Designing a minibinder for a glutaredoxin domain-containing protein

The target is a eukaryotic glutaredoxin domain-containing protein with this sequence: MSSSQAMMRVQQLISSAFVVVFSKSWCPFCDRVKHIFRTLGVSIKVVELNEEKDGSAMQTALYELTRQRTVPNVFINGQHLGGCDQVMELERKGALKKLLEPVLTA

The starting design is this 77-residue minibinder: QNEDYEVVDEVDVTFLSEAELKEAHREMAEKYLGEDWEKLMEKVEEDAFFDAKYGDWAFALDEKSDGSLLLQLWRRR

The predicted pose of the binder on its target:
Amino acid sequence: MSSSQAMMRVQQLISSAFVVVFSKSWCPFCDRVKHIFRTLGVSIKVVELNEEKDGSAMQTALYELTRQRTVPNVFINGQHLGGCDQVMELERKGALKKLLEPVLTA
Amino acid sequence: QNEDYEVVDEVDVTFLSEAELKEAHREMAEKYLGEDWEKLMEKVEEDAFFDAKYGDWAFALDEKSDGSLLLQLWRRR
Repeated sequence: MSSSQAMMRVQQLISSAFVVVFSKSWCPFCDRVKHIFRTLGVSIKVVELNEEKDGSAMQTALYELTRQRTVPNVFINGQHLGGCDQVMELERKGALKKLLEPVLTA
Repeated sequence: QNEDYEVVDEVDVTFLSEAELKEAHREMAEKYLGEDWEKLMEKVEEDAFFDAKYGDWAFALDEKSDGSLLLQLWRRR
């Protein structure tokens, strides 16, 4: 997959669901983030980069878009939120639930 | 799951070059994995961002909201 194709795929995935988590299926930080969203009752789209044929090219595209090199890499409503630390901080402050209101009780 | 893993070691790698980051991975793998350290390092070299899993061991980078970056070694309990 070319870098242009990887960028297009990543951008398409970012817009494909309200919450999108780019992940590696064995990563403990990714598991923590998934658990946080699922405990709040929010449906998430998970993209397991280690299971994607061109996952490395997709992760490179994510870095170019966001300057985040790590997984989990989280997008809400098409906007980059951040990684595990950012999700945990927002959850601790109660701000994550506010960001998720459009999908929580709809 | 987070219940299945414990953090065994971590080091701040925020200001390390790519070569220094690879060396930090190597130093941790050698310190904790015994004979298997090279196998984990092969997995590190296969990933463009140095994420890796081998057996019960995993490397992950924890990027904090303040921009600091921690390299962590995890072990499945």

Every structure and every verdict on binding here comes from computation, and none has been measured.

Step 1. Q: What happens when the binder receives the change D51Y? A: It is predicted to impair binding severely. The original aspartate sits in a loop, resting against the target's K24 and W26 and forming a salt bridge with the lysine. Tyrosine is larger and neutral, so it cannot supply that charge pairing, which may be the trouble in this design. The variant cannot be placed reliably on the target, and the starting design remains the working design.

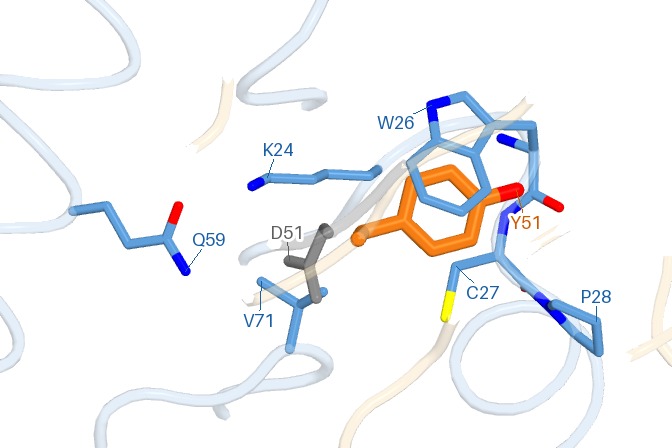
D51Y laid onto the earlier design's pose near target K24, W26 and V71, with the old side chain gray, the new one orange and the target's residues blue. Dashes in these pictures mark polar contacts in a single prediction; only those that persist from model to model count as bonds in the text.

Step 2. Q: How does the binder fare with Y5E/F49N/F59L? A: It is a poorer predicted binder, and the changes are dropped. In the working design, Y5 on the first strand lies against the target's P28, while the loop residue F49 covers the target's Q59, T60, Y63 and R69. The binder's F59 only grazes target W26. Exchanging the first two rings for polar groups plausibly gives up useful buried surface, but with three changes and an uncertain pose, none can be singled out.

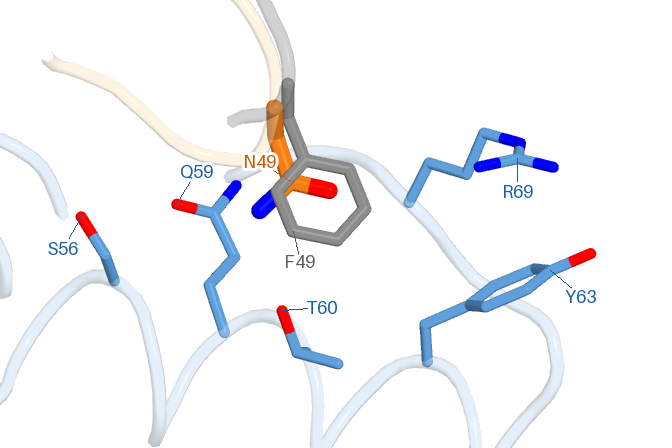
The F49N change, shown with target Q59, T60, Y63 and R69.

Step 3. Q: What does A48E do in the binder loop, next door to F49? A: It makes no real difference to predicted binding. Alanine scarcely reaches the target's S56, whereas the longer glutamate hydrogen-bonds to both S56 and T60. Elsewhere, a backbone hydrogen bond from binder Q1 to target D31 disappears. The new bonds may be worth little because these polar groups could bond to water just as well. A48 stays.

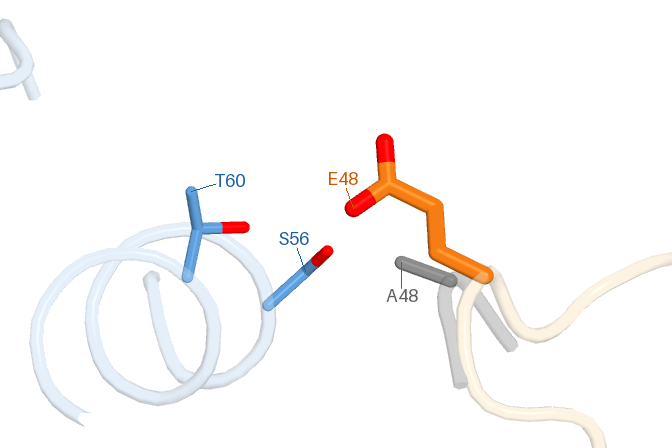
The A48E change beside target S56 and T60.

Step 4. Q: On the binder's third strand, what is the effect of E63I? A: The variant comes out far behind in the prediction. The glutamate hydrogen-bonds to T70, in a loop of the target, and a hydrocarbon side chain has no way to do that. No dependable pose emerges, but a reasonable inference is that this spot needs a polar partner. The change is discarded.

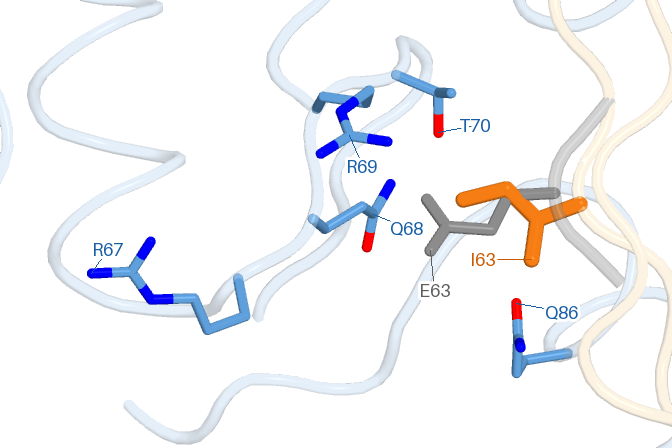
E63I laid onto the earlier design's pose, with target Q68, R69, T70 and Q86.

Step 5. Q: How does the binder respond to W74L on its fourth strand? A: This is expected to hurt. The tryptophan lies across the target's P28 and F29, a proline ring and an aromatic ring that both suit a broad, flat neighbor. Leucine is still hydrophobic but probably too small to cover the same area, though the variant's placement is too uncertain to check. W74 is retained.

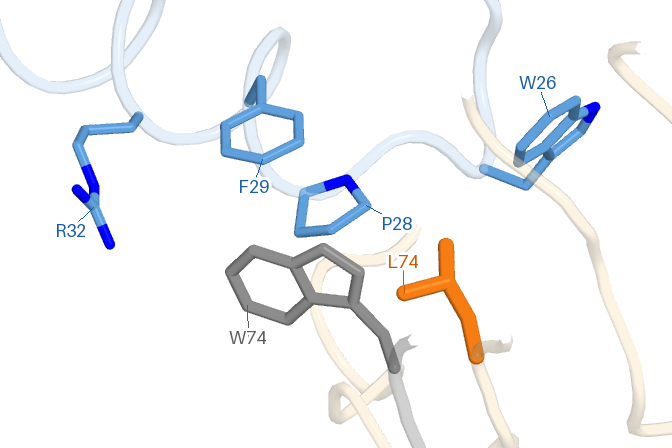
The W74L change, shown with target W26, P28, F29 and R32.

Step 6. Q: Back at binder position 63, what about E63V? A: It is predicted to be very damaging, and no convincing complex results. Valine is smaller than isoleucine and generally comfortable in a strand, yet it too is unable to replace glutamate's hydrogen bond to target T70. Together, the two results suggest that trimming a branched hydrophobic side chain does not make up for missing polarity. The working design is unchanged.

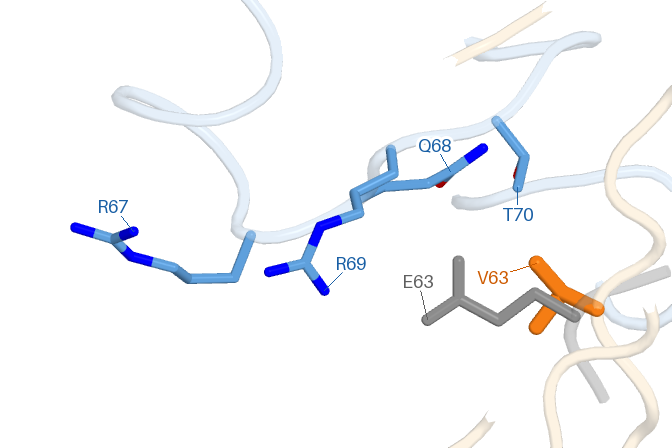
The E63V change next to target Q68, R69 and T70.

Step 7. Q: Where does D47Q/L61I/K64R leave the binder? A: It becomes a much poorer predicted binder, so the set is rejected. Its D47 forms a salt bridge with target K24, its K64 forms another with target D85, and its L61 brushes the target's F29, T70 and V71. Glutamine removes a charge, isoleucine moves a branch closer to the backbone, and arginine keeps a charge but reshapes it. Each sounds mild, and without a trustworthy pose their shares of the loss cannot be separated.

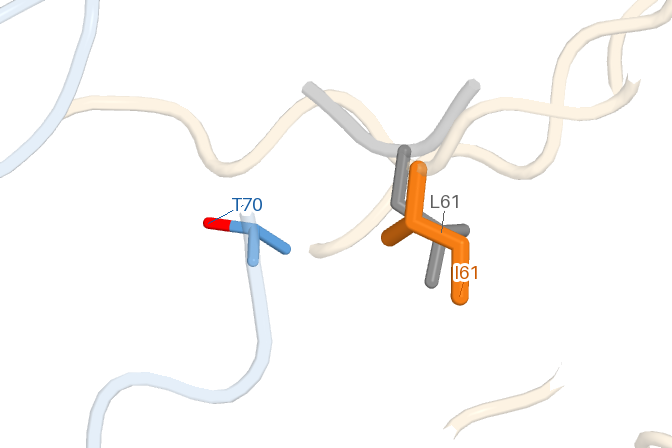
The L61I change, shown with target T70.

Step 8. Q: What follows from E63D in the binder? A: It is predicted to improve binding, and this variant becomes the working design. Where glutamate hydrogen-bonded to target T70, aspartate nestles against that residue and makes a backbone hydrogen bond to target Q86. Two more hydrogen bonds appear, from binder D51 to target Q59 and from binder S65 to target Q86, while the one from binder Q1 to target D31 is lost. Unlike isoleucine and valine, aspartate keeps the acidic group, and its shorter reach may let the strand settle more snugly.

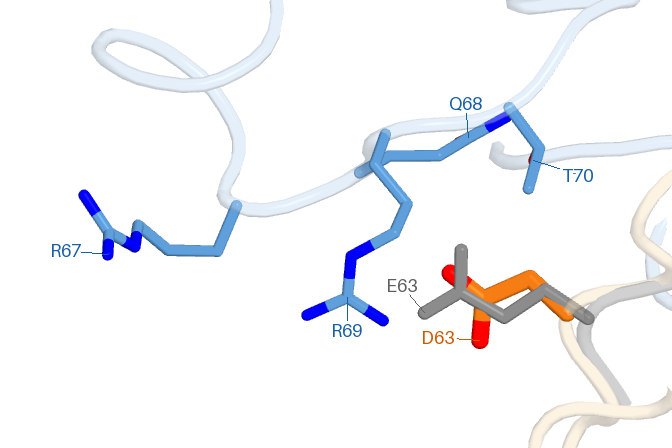
The E63D change beside target Q68, R69 and T70.

Step 9. Q: How does the new working design take F49G/D51Q/W74V? A: The combination is expected to hurt badly and is not kept. Glycine removes the ring that covered the target's Q59, T60, Y63 and R69. Glutamine cannot form D51's salt bridge with target K24, and valine offers the target's P28 and F29 far less surface than tryptophan. The model finds no clear binding arrangement. Step 5 makes W74V a suspect, but all three may contribute.

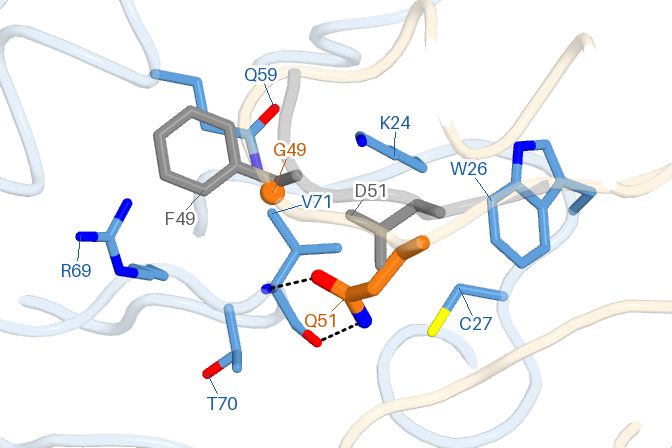
The D51Q and F49G changes, shown with target K24, W26, Q59 and R69.

Step 10. Q: With D63 now in the binder, what does A48E do? A: It is predicted to be tolerated, with no clear gain or loss. This time the glutamate only skims the target's S56 and T60, without the hydrogen bonds of step 3, and binder F49 loses contact with target Y63. Similar outcomes with and without those bonds suggest they count for little. The working design keeps its alanine.

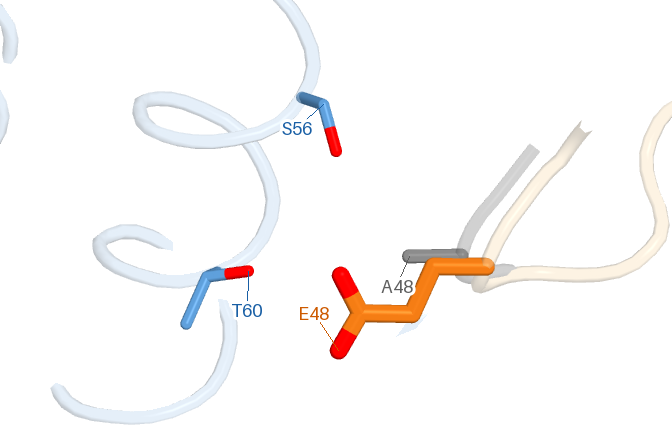
The A48E change, drawn with target S56 and T60.

Step 11. Q: What is the result of K53R/D63G/K64F in the binder? A: The prediction puts this variant far behind, with no settled pose, and it is set aside. K53, on the second strand, rests against target W26, a role arginine might also fill. Glycine, however, removes the side chain that meets target T70 and can loosen a strand, while phenylalanine cannot replace K64's salt bridge with target D85. Those two look the likelier causes, although this step isolates neither.

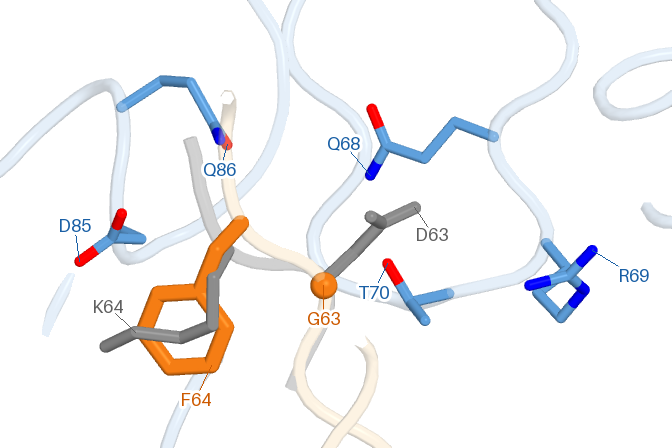
D63G and K64F laid onto the earlier design's pose, with target T70, D85 and Q86.

Step 12. Q: On the binder's third strand, what comes of L61F? A: It is predicted to impair binding greatly. Leucine has only glancing contact with the target's F29, T70 and V71, but light contact does not imply spare room. A rigid ring may crowd the interface or disturb the binder's own fold. With the pose unresolved, the contacts cannot tell us which, and L61 stays.

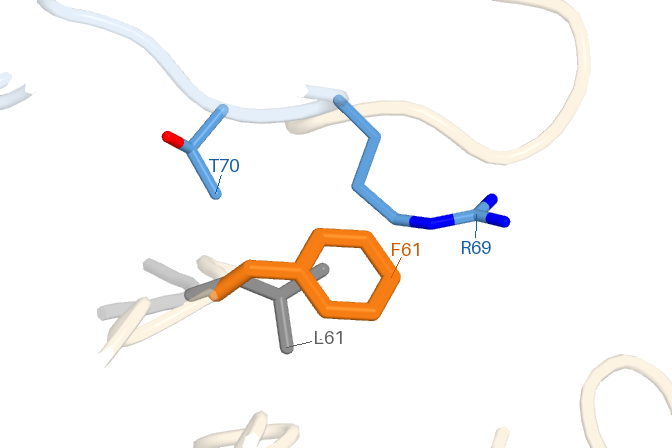
The L61F change near target R69 and T70.

Step 13. Q: What does Q72V do on the binder's fourth strand? A: It is predicted to be highly advantageous and joins the working design. Glutamine and valine both lie against the target's F29, so the contacts alone do not explain the size of the gain. Valine presumably offers that aromatic ring a better nonpolar surface, and its preference for strands may steady the binder's sheet.

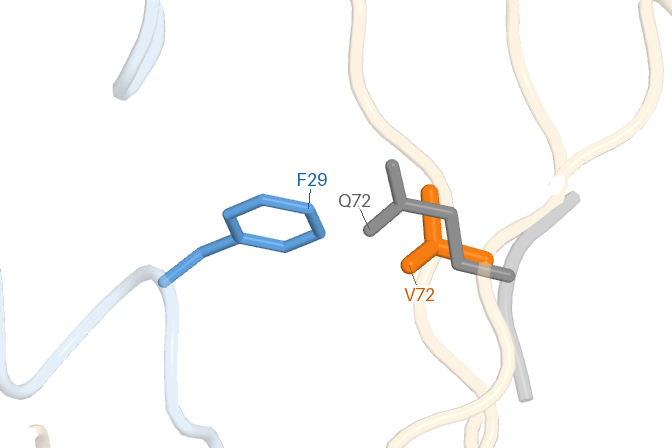
The Q72V change against target F29.

Step 14. Q: How does the binder do with F50L/D51Y/A58V? A: It is a better predicted binder, and all three changes are carried forward. Position 50 has no steady target contact before or after. Y51 gives up the salt bridge to target K24 but still lies against K24 and W26, and it now reaches the target's V71 and hydrogen-bonds to its backbone. Binder V58 extends alanine's contact with target W26 to P28 as well. Fuller coverage of this patch may outweigh the lost charge, though no single change can claim the credit. D51Y alone was predicted to be very damaging in step 1, so its effect apparently depends on its two companions, the earlier accepted changes, or both.

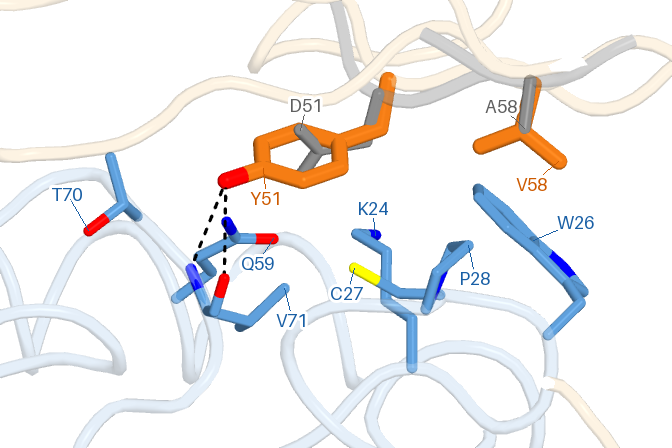
The D51Y and A58V changes, shown with target K24, W26, P28 and V71.

Step 15. Q: What happens to the binder with K64N? A: This is expected to hurt a great deal, and the lysine is kept. K64 lies along the target's D85 and forms a salt bridge with it. Asparagine is polar but shorter and uncharged, and the variant has no reliable placement. Both reach and charge may matter, since the sets containing arginine or phenylalanine here also fell behind, although their other changes cloud the comparison.

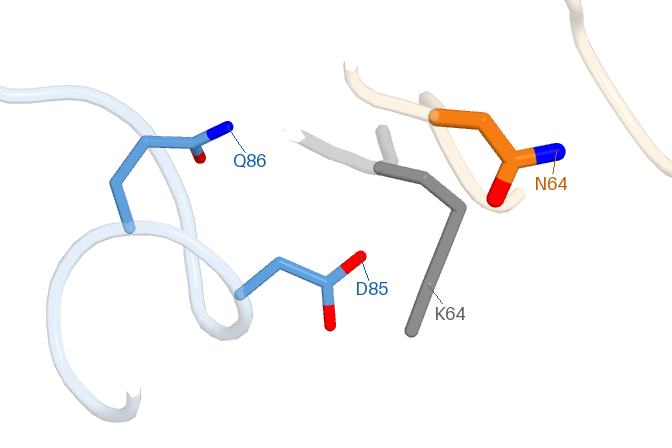
The K64N change beside target D85 and Q86.

Step 16. Q: What is the effect of K53W/A60V/L61I on the binder? A: The variant trails far behind in the prediction and is not adopted. In the working design, K53 meets target W26, A60 meets target F29, and L61 sits lightly against the target's F29, T70 and V71. Added bulk at positions 53 and 60 could overfill the interface, and L61I also featured in the loss at step 7. The binding arrangement is too uncertain to decide among them.

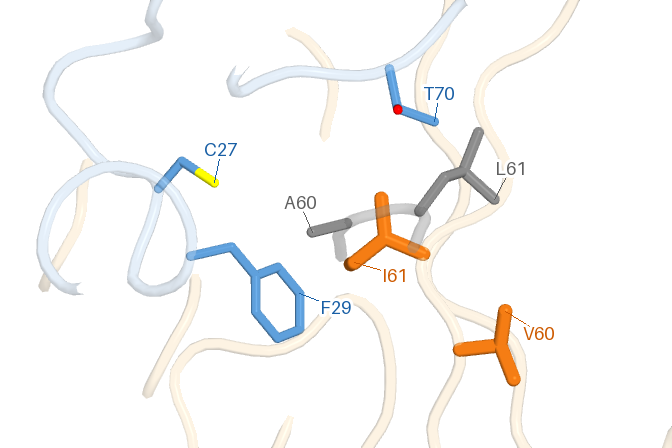
The L61I and A60V changes, shown with target C27, F29 and T70.

The best design overall is the working design from step 14, which carries F50L/D51Y/A58V/E63D/Q72V. It is a far better predicted binder than the start, and its interface is modelled with confidence.

Its sequence is: QNEDYEVVDEVDVTFLSEAELKEAHREMAEKYLGEDWEKLMEKVEEDAFLYAKYGDWVFALDDKSDGSLLLVLWRRR

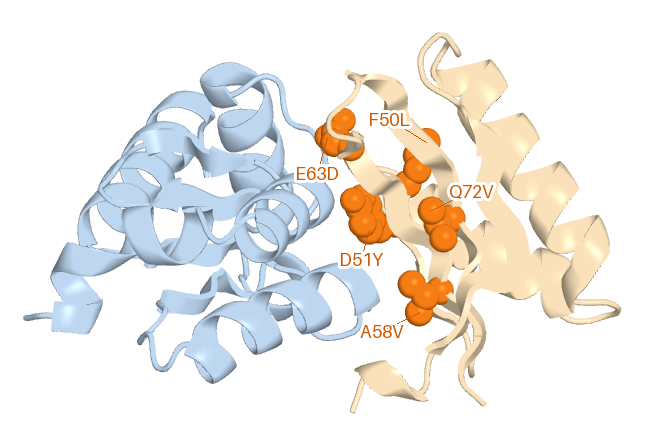
The whole final complex, with the target pale blue, the binder pale orange and the side chains that differ from the start as orange spheres.

What does this target want from a binder? The predictions favor close, largely nonpolar coverage of its W26, P28 and F29. The binder supplies this with a broad ring at W74 and a compact hydrophobic side chain at V72, supported by Y5, V58 and A60. Nearby, binder F49 covers the target's Q59, T60 and R69, and Y51 spans the target's K24, W26 and V71, although tyrosine is favored there only in the company of other changes.

Around that patch, the predictions favor well-matched polar groups: a short acid at binder position 63 against target T70, and lysine at binder position 64 against target D85. The best design also keeps D47 paired with target K24 and S65 hydrogen-bonded to the target's D85, Q86 and E89, though neither is tested alone. On the binder, the predictions argue against branched hydrophobic residues at 63, a neutral replacement for K64, a smaller side chain at 74 and an aromatic ring at 61, and they offer no reward for glutamate at 48.